Engineer: The target is the ribonuclease VapC, and the binder is a nanobody directed at a mostly helical site on its surface.

Target sequence: MTTAVLDASAILALLRGEPGADKVKAVLPGAAVTTVNLSEVVGHFARNGIAEADVRSVLGPLPLERIPFDEDLAYAAGTLLPLTRTAGLSLGDRACLALARRLGVPAVTADRPWRGIAGAVGVAVDVIR

Starting nanobody: EVQLVESGGGLVQPGRSLTLSCAASGFTSSNNYMGWYRQAPGKQRELVAAILGLLIAYADSVKGRFTISRDNAKNSIYLQMNSLRPEDTALYYCARLRWRDDDLVADYWGQGTQVTVSS

Backbone model:
């Protein structure tokens, strides 16, 4: 049973050992991530020359469900654009929120501006730091 | 007052092993990202291995032969180098790393320890 959806910033906080990592670790059992947000995490390391195999080695064992970004999520994320425009959220951020809204669970992020749009989107937002 | 002091370099024959040490002072190494870099003559400094939180990274050229490790009690990191090749000849540096937004940067470097692999 999925109980939270993580965005890329939350996953990065865990992997990099940053403030908030303990909160992410606590919700990790039952957490989900869209494949768009997964791609953002991989890209963060890839831009620094870190090999895909090393990223797979740290991500693979995590009890984190990987949810494909399908057509229904694509429409849902796109529809969130006018509601999140003032916060400047990326496609990945909107994909995370769209999945969280579909599942009726909190979105977990390191990005404080998400608090300001939680009401408009209809998703509980848990900021880890 | 931050210092990084490398040791353990030397001249070795191909196929042999060396262990490099980096003693940190002025900060707690376990609370920081740490890595080993190397610079061969005429080349740019390149990442060899790093501990980046939960992620441990290796350059493709050393993967399977080199192992980075940390001893928190000694405030030190190590680089175990097995099956050394002439191409591993370089000045090896210890570095303290941090994320500047999406970029991995070194904010402190050691002075380096020379590793020479030659017959």
């Amino acid at each position: 049973m999925t109980t939270a959806v993580l965005d890329a910033s939350a996953i990065l906080a865990l992997l990099r050992g940053e403030p908030g990592a303990d909160k992410v670790k606590a919700v990790l059992p039952g957490a989900a991530v869209t494949t768009v947000n997964l791609s953002e995490v991989v890209g963060h390391f890839a831009r620094n020359g870190i090999a895909e195999a090393d990223v797979r080695s740290v991500l693979g064992p995590l009890p984190l469900e990987r949810i494909p970004f399908d057509e229904d999520l694509a429409y849902a994320a796109g529809t969130l654009l006018p509601l999140t425009r003032t916060a400047g959220l990326s496609l990945g951020d909107r994909a995370c929120l769209a999945l969280a809204r579909r599942l009726g669970v909190p979105a977990v992020t390191a990005d404080r501006p998400w608090r300001g749009i939680a009401g408009a989107v209809g998703v509980a937002v848990d900021v880890i730091r | 007052e931050v210092q990084l002091v490398e040791s353990g370099g030397g001249l070795v024959q191909p196929g042999r092993s060396l262990t490099l040490s980096c003693a940190a002072s002025g900060f707690t190494s376990s609370n920081n990202y740490m890595g080993w870099y190397r610079q061969a003559p005429g080349k740019q400094r390149e990442l060899v291995a790093a501990i980046l939180g939960l992620l441990i990274a290796y350059a493709d050229s050393v993967k399977g032969r080199f192992t980075i490790s940390r001893d928190n009690a000694k405030n030190s990191i190590y680089l175990q180098m097995n099956s050394l090749r002439p191409e591993d000849t370089a000045l090896y540096y210890c570095a303290r790393l941090r994320w500047r937004d999406d970029d991995l940067v070194a904010d402190y470097w050691g002075q380096g320890t020379q590793v020479t692999v030659s017959s």

Analyst: The nanobody's CDR2 lies against target Leu14, Leu15, Phe45, Ile50, Val55 and Val58, while CDR3 reaches the more polar target residues Arg16, His44, Arg47 and Asn48. Numbering runs sequentially along each chain, without an antibody scheme. All structures and binding effects here are computed, not measured. Each round mutates the template, meaning the best design so far.

Engineer: Characterise the binding outcome of threonine in place of Leu52, together with valine in place of Tyr58.

Analyst: Greatly impaired binding is predicted. In CDR2, Leu52 rests against target Ile50, and the Tyr58 backbone hydrogen-bonds to target Asp54. The variant has no reliable placement, so its contacts are unknown. Two beta-branched replacements may distort this stretch, but neither can be blamed individually.

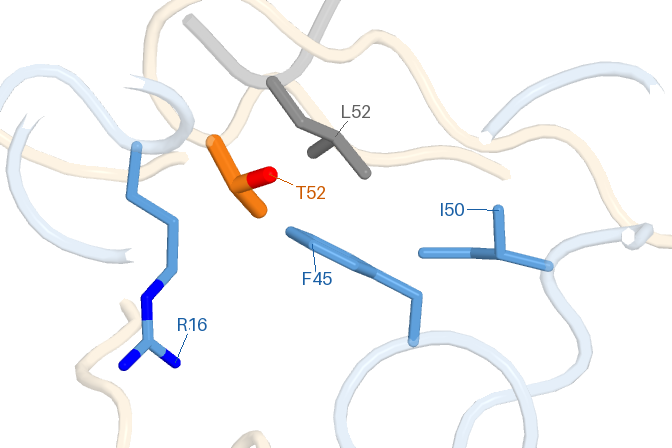
Threonine in place of binder Leu52, with the old side chain gray, the new one orange, and target Arg16, Phe45 and Ile50 blue. These views use one predicted model apiece and draw its polar contacts as dashes; a bond that most other predictions lack is treated as absent in the text.

Engineer: Rate histidine in place of Leu55 as positive, negative, or null for affinity.

Analyst: Strongly negative, by prediction. This CDR2 leucine nestles among target Phe45, Ile50, Val55 and Val58. With histidine, no convincing complex emerges, probably because a polar ring is poorly suited to such greasy surroundings.

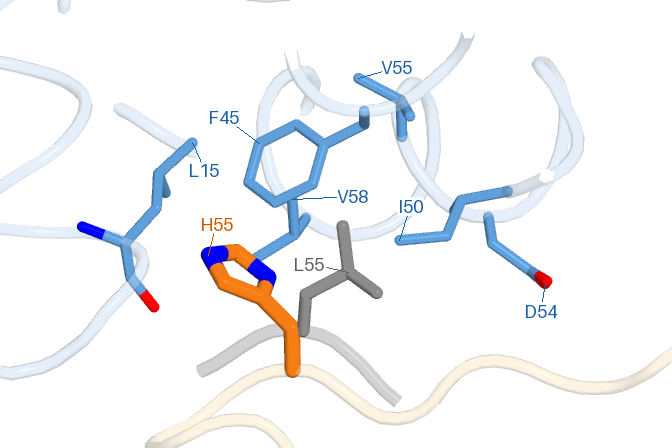
Histidine in place of binder Leu55, overlaid on the template's pose, near target Phe45, Ile50, Val55 and Val58.

Engineer: Does proline in place of Asp103 hurt binding?

Analyst: Yes, it hurts predicted binding badly. Asp103 in CDR3 forms a salt bridge with target Arg47, and the variant cannot be positioned with confidence. Proline both removes the charge and constrains the backbone, so the damage could come from a misshapen loop.

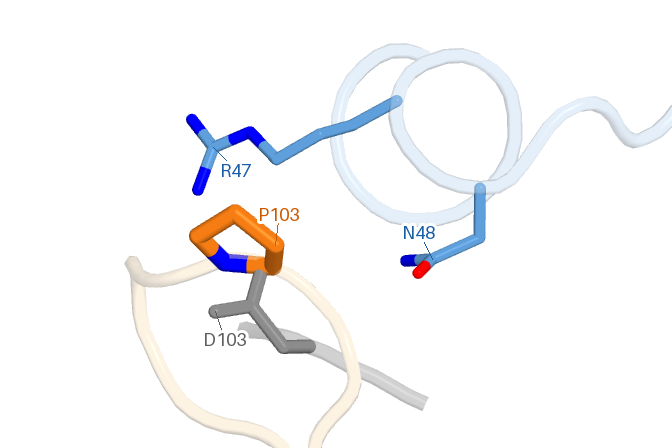
Proline in place of binder Asp103, near target Arg47 and Asn48.

Engineer: Is binding preserved with phenylalanine in place of Leu54 and proline in place of Leu104?

Analyst: No, it's predicted to fall sharply. Leu54 in CDR2 touches target Leu14 and Leu15 and shares a backbone hydrogen bond with the latter. Leu104 in CDR3 leans on target Asn48 and bonds to it through its backbone. The variant's arrangement is uncertain; ring bulk, proline's rigidity or both could be responsible.

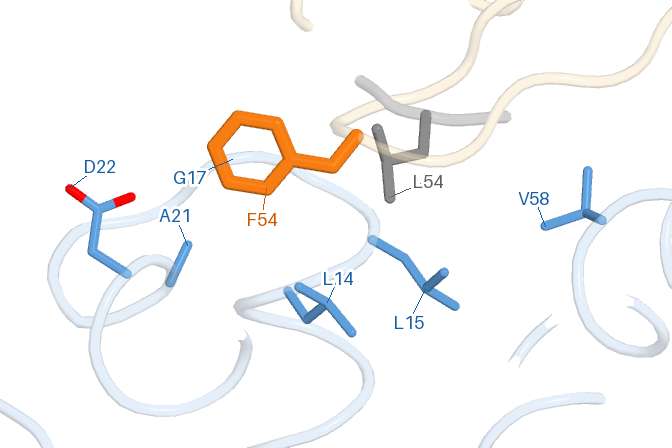
Phenylalanine in place of binder Leu54, near target Leu14, Leu15 and Val58.

Engineer: With serine in place of Ala57, is this a stronger binder than the template, or a weaker one?

Analyst: A weaker one, as modelled. Serine keeps this CDR2 position against target Ile50 and adds a hydrogen bond to target Asp54, but binder Asp102 loses its bond to target His44. The new bond may not repay that loss or the cost of stripping water from a hydroxyl.

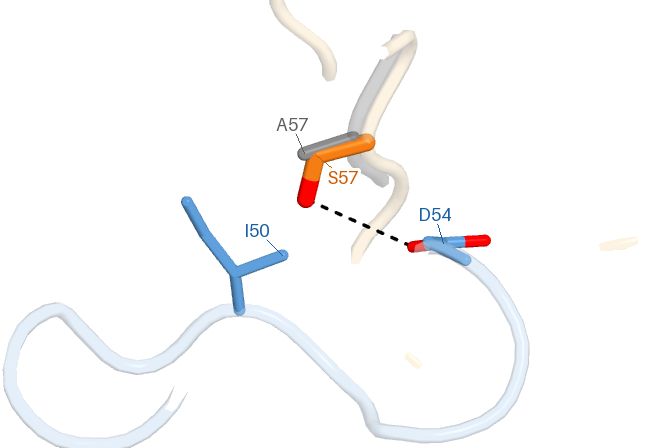
Serine in place of binder Ala57, near target Ile50 and Asp54.

Engineer: Could tryptophan in place of Tyr33 cost the binder some of its grip?

Analyst: Yes, the predicted grip loosens drastically. Tyr33 in CDR1 lies against target Arg16 and hydrogen-bonds to its backbone. Tryptophan yields no dependable binding geometry, perhaps because its double ring is too large for the space.

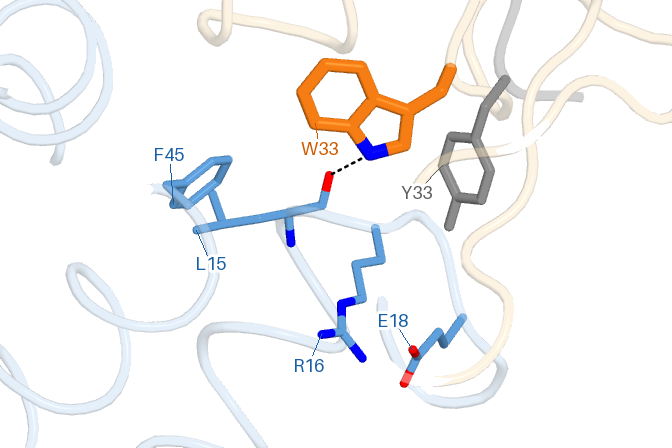
Tryptophan in place of binder Tyr33, near target Leu15, Arg16, Glu18 and Phe45.

Engineer: Characterise the outcome of tyrosine in place of Ile56 with histidine in place of Asp102.

Analyst: Essentially unchanged binding is predicted, so the template stays. Either residue at CDR2 position 56 only grazes target Asp54. In CDR3, histidine gives up aspartate's hydrogen bonds to target His44 and Arg47, yet still rests on that arginine and keeps the backbone bond to target Asn48. The lost bonds appear dispensable, unless tyrosine compensates.

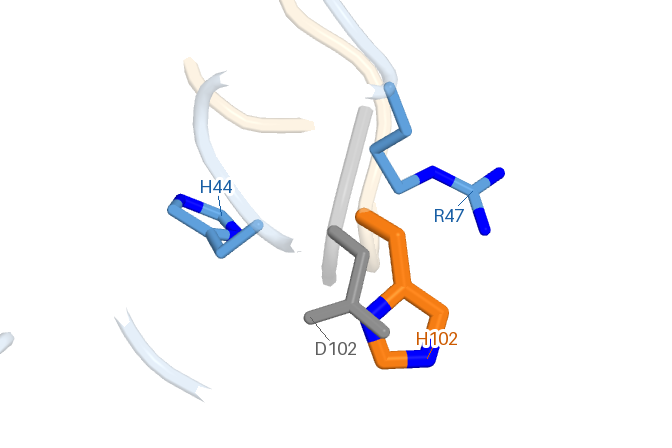
Histidine in place of binder Asp102, near target His44 and Arg47.

Engineer: Rate asparagine in place of Tyr58 plus threonine in place of Asp102 for affinity.

Analyst: Negative, the prediction says. Binder position 58 retains its backbone bond to target Asp54. Thr102 still touches and hydrogen-bonds to target Arg47 and keeps the backbone bond to target Asn48, but lacks the bond to target His44. That loss is tolerated in the previous round, so the contacts don't readily explain this decline.

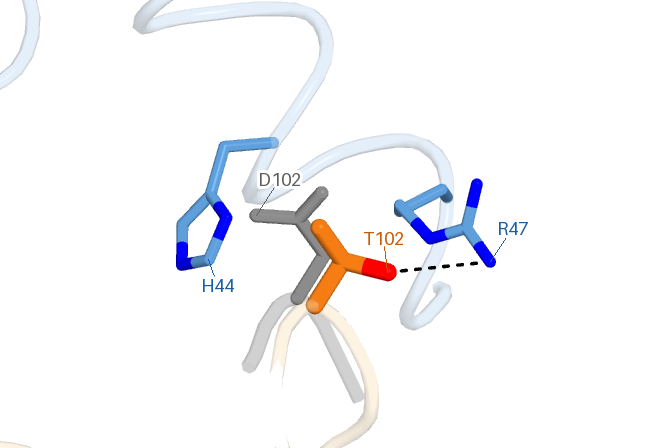
Threonine in place of binder Asp102, near target His44 and Arg47.

Engineer: Does asparagine in place of Gly53 make a stronger binder than the template, or a weaker one?

Analyst: A stronger binder is predicted, and it becomes the template. Glycine at this CDR2 position merely brushes target Leu15, Arg16 and Gly17. Asparagine fits against them and hydrogen-bonds to the backbone of target Leu14 and Leu15. Its amide seems to fill a gap and satisfy exposed backbone groups, outweighing the loss of binder Asp102's bond to target His44.

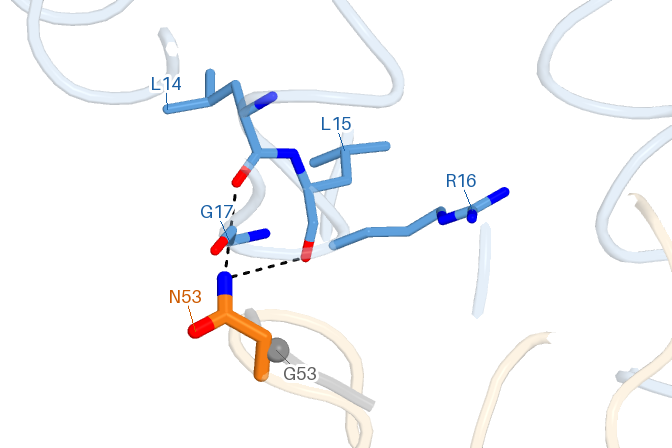
Asparagine in place of binder Gly53, near target Leu14, Leu15, Arg16 and Gly17.

Engineer: Could glycine in place of Asp101, with valine in place of Ala106, cost some grip?

Analyst: No, the modelled grip tightens, and both CDR3 mutations join the template. Asp101 skims target Arg16 and His44, whereas glycine skims only the arginine. Binder position 106 has no lasting target contact before or after. The contacts don't account for the gain, and neither mutation can take the credit alone.

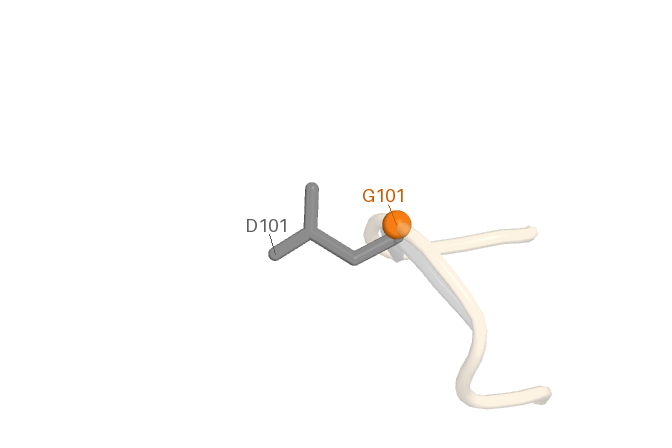
Glycine in place of binder Asp101, with no target residue close enough to draw.

Engineer: Characterise the binding outcome of aspartate in place of Trp99.

Analyst: Severely impaired binding is expected. This CDR3 tryptophan spreads across target Arg16, His44, Phase45 and Asn48, and the variant finds no trustworthy fit. A small charged group presumably cannot replace a broad ring suited to both aromatic and positively charged neighbours.

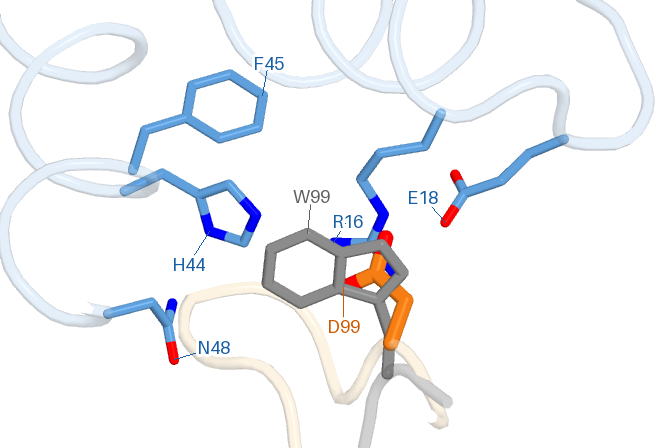
Aspartate in place of binder Trp99, overlaid on the template's pose, near target Arg16, His44, Phase45 and Asn48.

Engineer: Does aspartate in place of Tyr33 hurt binding?

Analyst: No, it's predicted to help, and it is carried forward. Tyrosine's bond to the backbone of target Arg16 disappears, and aspartate makes no persistent contact, but binder Gly101 gains a backbone bond to that arginine. Given the tryptophan result, a smaller residue may leave the arginine room to settle, with negative charge perhaps helping at a distance.

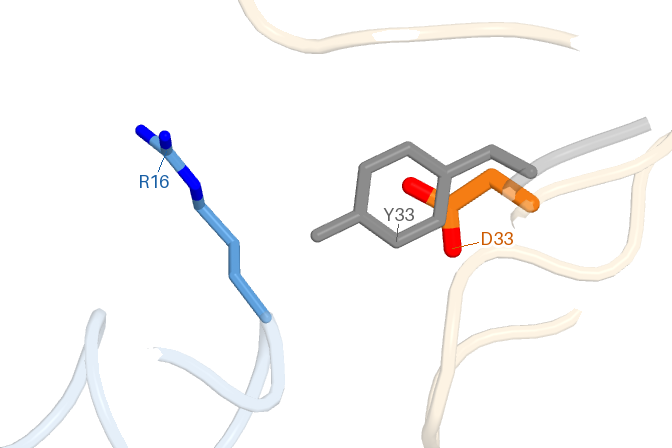
Aspartate in place of binder Tyr33, near target Arg16.

Engineer: Is binding preserved with histidine in place of Leu54?

Analyst: No, computed binding is reduced. Leucine's close fit with target Leu14 and Leu15, including the backbone bond, gives way to glancing contact with those residues and target Val58. Binder Leu55 also slips off target Val55. A polar ring apparently sits poorly on this hydrophobic surface and unsettles its neighbour.

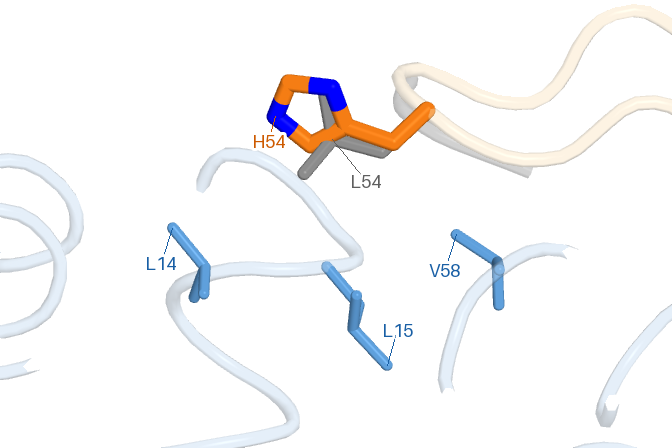
Histidine in place of binder Leu54, near target Leu14, Leu15 and Val58.

Engineer: Which describes glutamine in place of Asn53: a stronger binder than the template, or a weaker one?

Analyst: A much weaker one, by prediction. Glutamine loses asparagine's bonds to the target backbone and hardly reaches target Leu15 and Arg16. Binder Leu54 loses its backbone bond and binder Leu55 leaves target Val55, although binder Ala57 gains contact with target Asp54. The amide is the same, so the extra methylene probably misplaces it and displaces the loop.

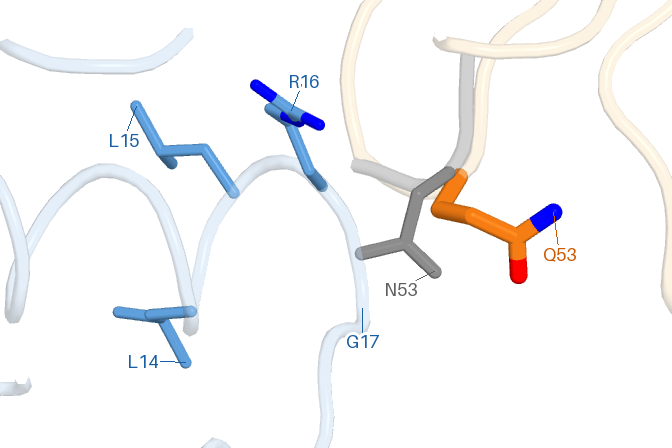
Glutamine in place of binder Asn53, near target Leu14, Leu15, Arg16 and Gly17.

Engineer: Could serine in place of Asn53 cost some grip?

Analyst: Yes, the predicted grip loosens. Serine bonds to the backbone of target Leu15 and Gly17 instead of Leu14 and Leu15, and rests only against target Arg16. Again, binder Leu54 loses its backbone bond and binder Leu55 its contact with target Val55. Serine may be too short to make its bonds without shifting the loop.

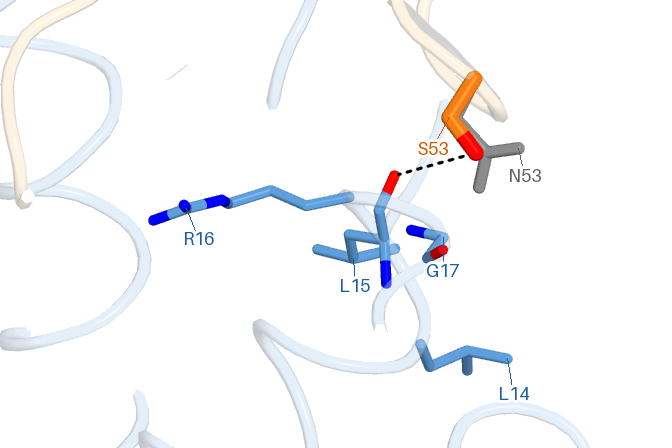
Serine in place of binder Asn53, near target Leu14, Leu15, Arg16 and Gly17.

Engineer: Characterise the outcome of arginine in place of Asp103 with glutamate in place of Asp107.

Analyst: Predicted binding is about unchanged, and neither is kept. The salt bridge to target Arg47 becomes a close pairing of positive charges, and binder Asp102 stops leaning on target His44. CDR3 position 107 has no regular target contact either way. The contacts don't explain this tolerance, but it suggests that proline's earlier harm at binder position 103 owes more to loop shape than to charge.

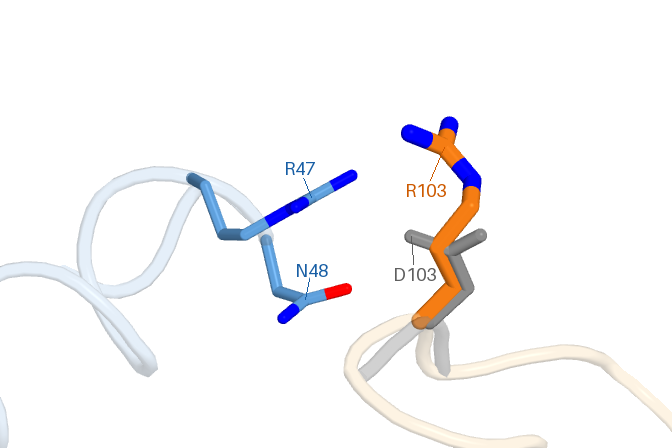
Arginine in place of binder Asp103, near target Arg47 and Asn48.

Engineer: Rate methionine in place of Leu54 plus serine in place of Ala57 for affinity.

Analyst: Null, most likely, going by the prediction, so the template stands. Methionine drops leucine's backbone bond but keeps contact with target Leu14 and Leu15 and extends to target Val58. Serine again touches target Ile50 and adds a bond to target Asp54. Methionine might offset serine's earlier penalty, though the template differs between those rounds.

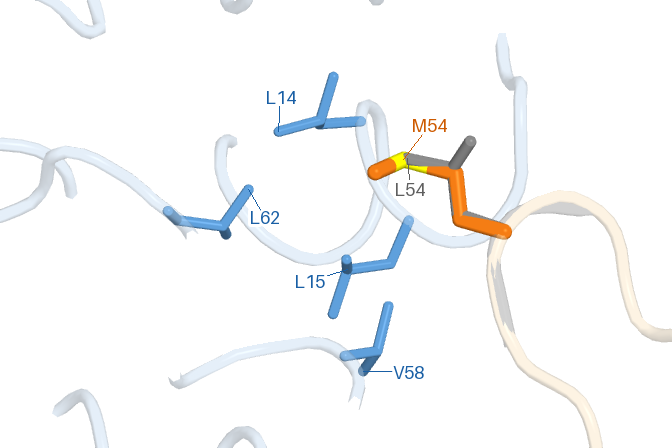
Methionine in place of binder Leu54, near target Leu14, Leu15, Val58 and Leu62.

Engineer: Does aspartate in place of Gly101 hurt binding?

Analyst: No, modelled binding is essentially unchanged, and glycine stays. Both residues bond to target Arg16 through their backbone, which needs no particular side chain. This hints that binder Val106 contributes to the earlier paired gain, although binder Asp33 is now present too.

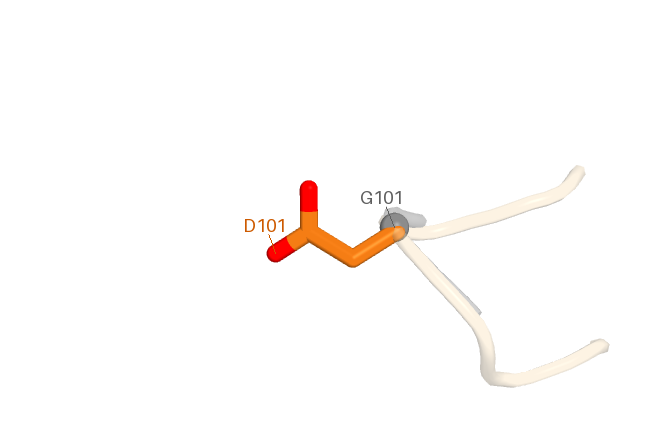
Aspartate in place of binder Gly101, with no target residue close enough to draw.

Engineer: Which design is best overall?

Analyst: The nanobody carrying Asp33, Asn53, Gly101 and Val106. It is predicted to bind far better than the start, with a confidently modelled interface.

Its sequence: EVQLVESGGGLVQPGRSLTLSCAASGFTSSNNDMGWYRQAPGKQRELVAAILNLLIAYADSVKGRFTISRDNAKNSIYLQMNSLRPEDTALYYCARLRWRGDDLVVDYWGQGTQVTVSS

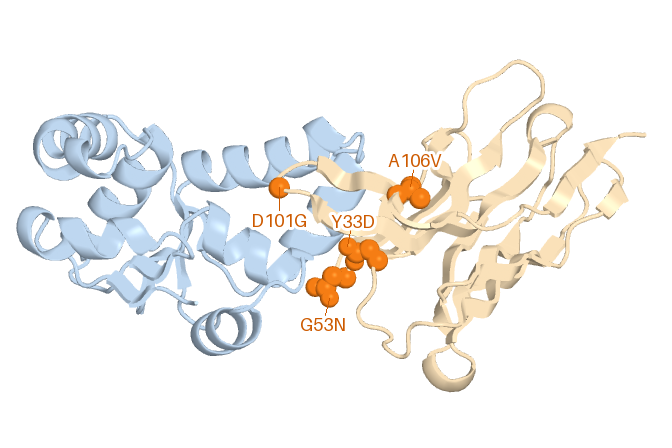
The whole final complex, with the target pale blue, the binder pale orange and side chains that differ from the start as orange spheres.

Engineer: What does this target want from a binder?

Analyst: In CDR2, the predictions favor Leu55 against the target's Phe45 and Ile50 patch, leucine or possibly methionine at binder position 54, and alanine at 57. Binder Asn53 suits the target backbone at Leu14 and Leu15 better than glycine, serine or glutamine. Target Asp54 is held by the backbone of binder Tyr58 and a salt bridge from framework Lys63.

In CDR3, they favor the broad ring of Trp99, with backbone bonds from position 101 to target Arg16 and from 102 and 104 to target Asn48. Side chains at binder positions 101 to 103 seem more negotiable. Binder Asp33 is preferred to an aromatic, and Val106 is worth retaining, though neither steadily touches the target.

They disfavor histidine at binder positions 54 and 55, extra bulk at 33, aspartate at 99, and proline at 103 and possibly 104.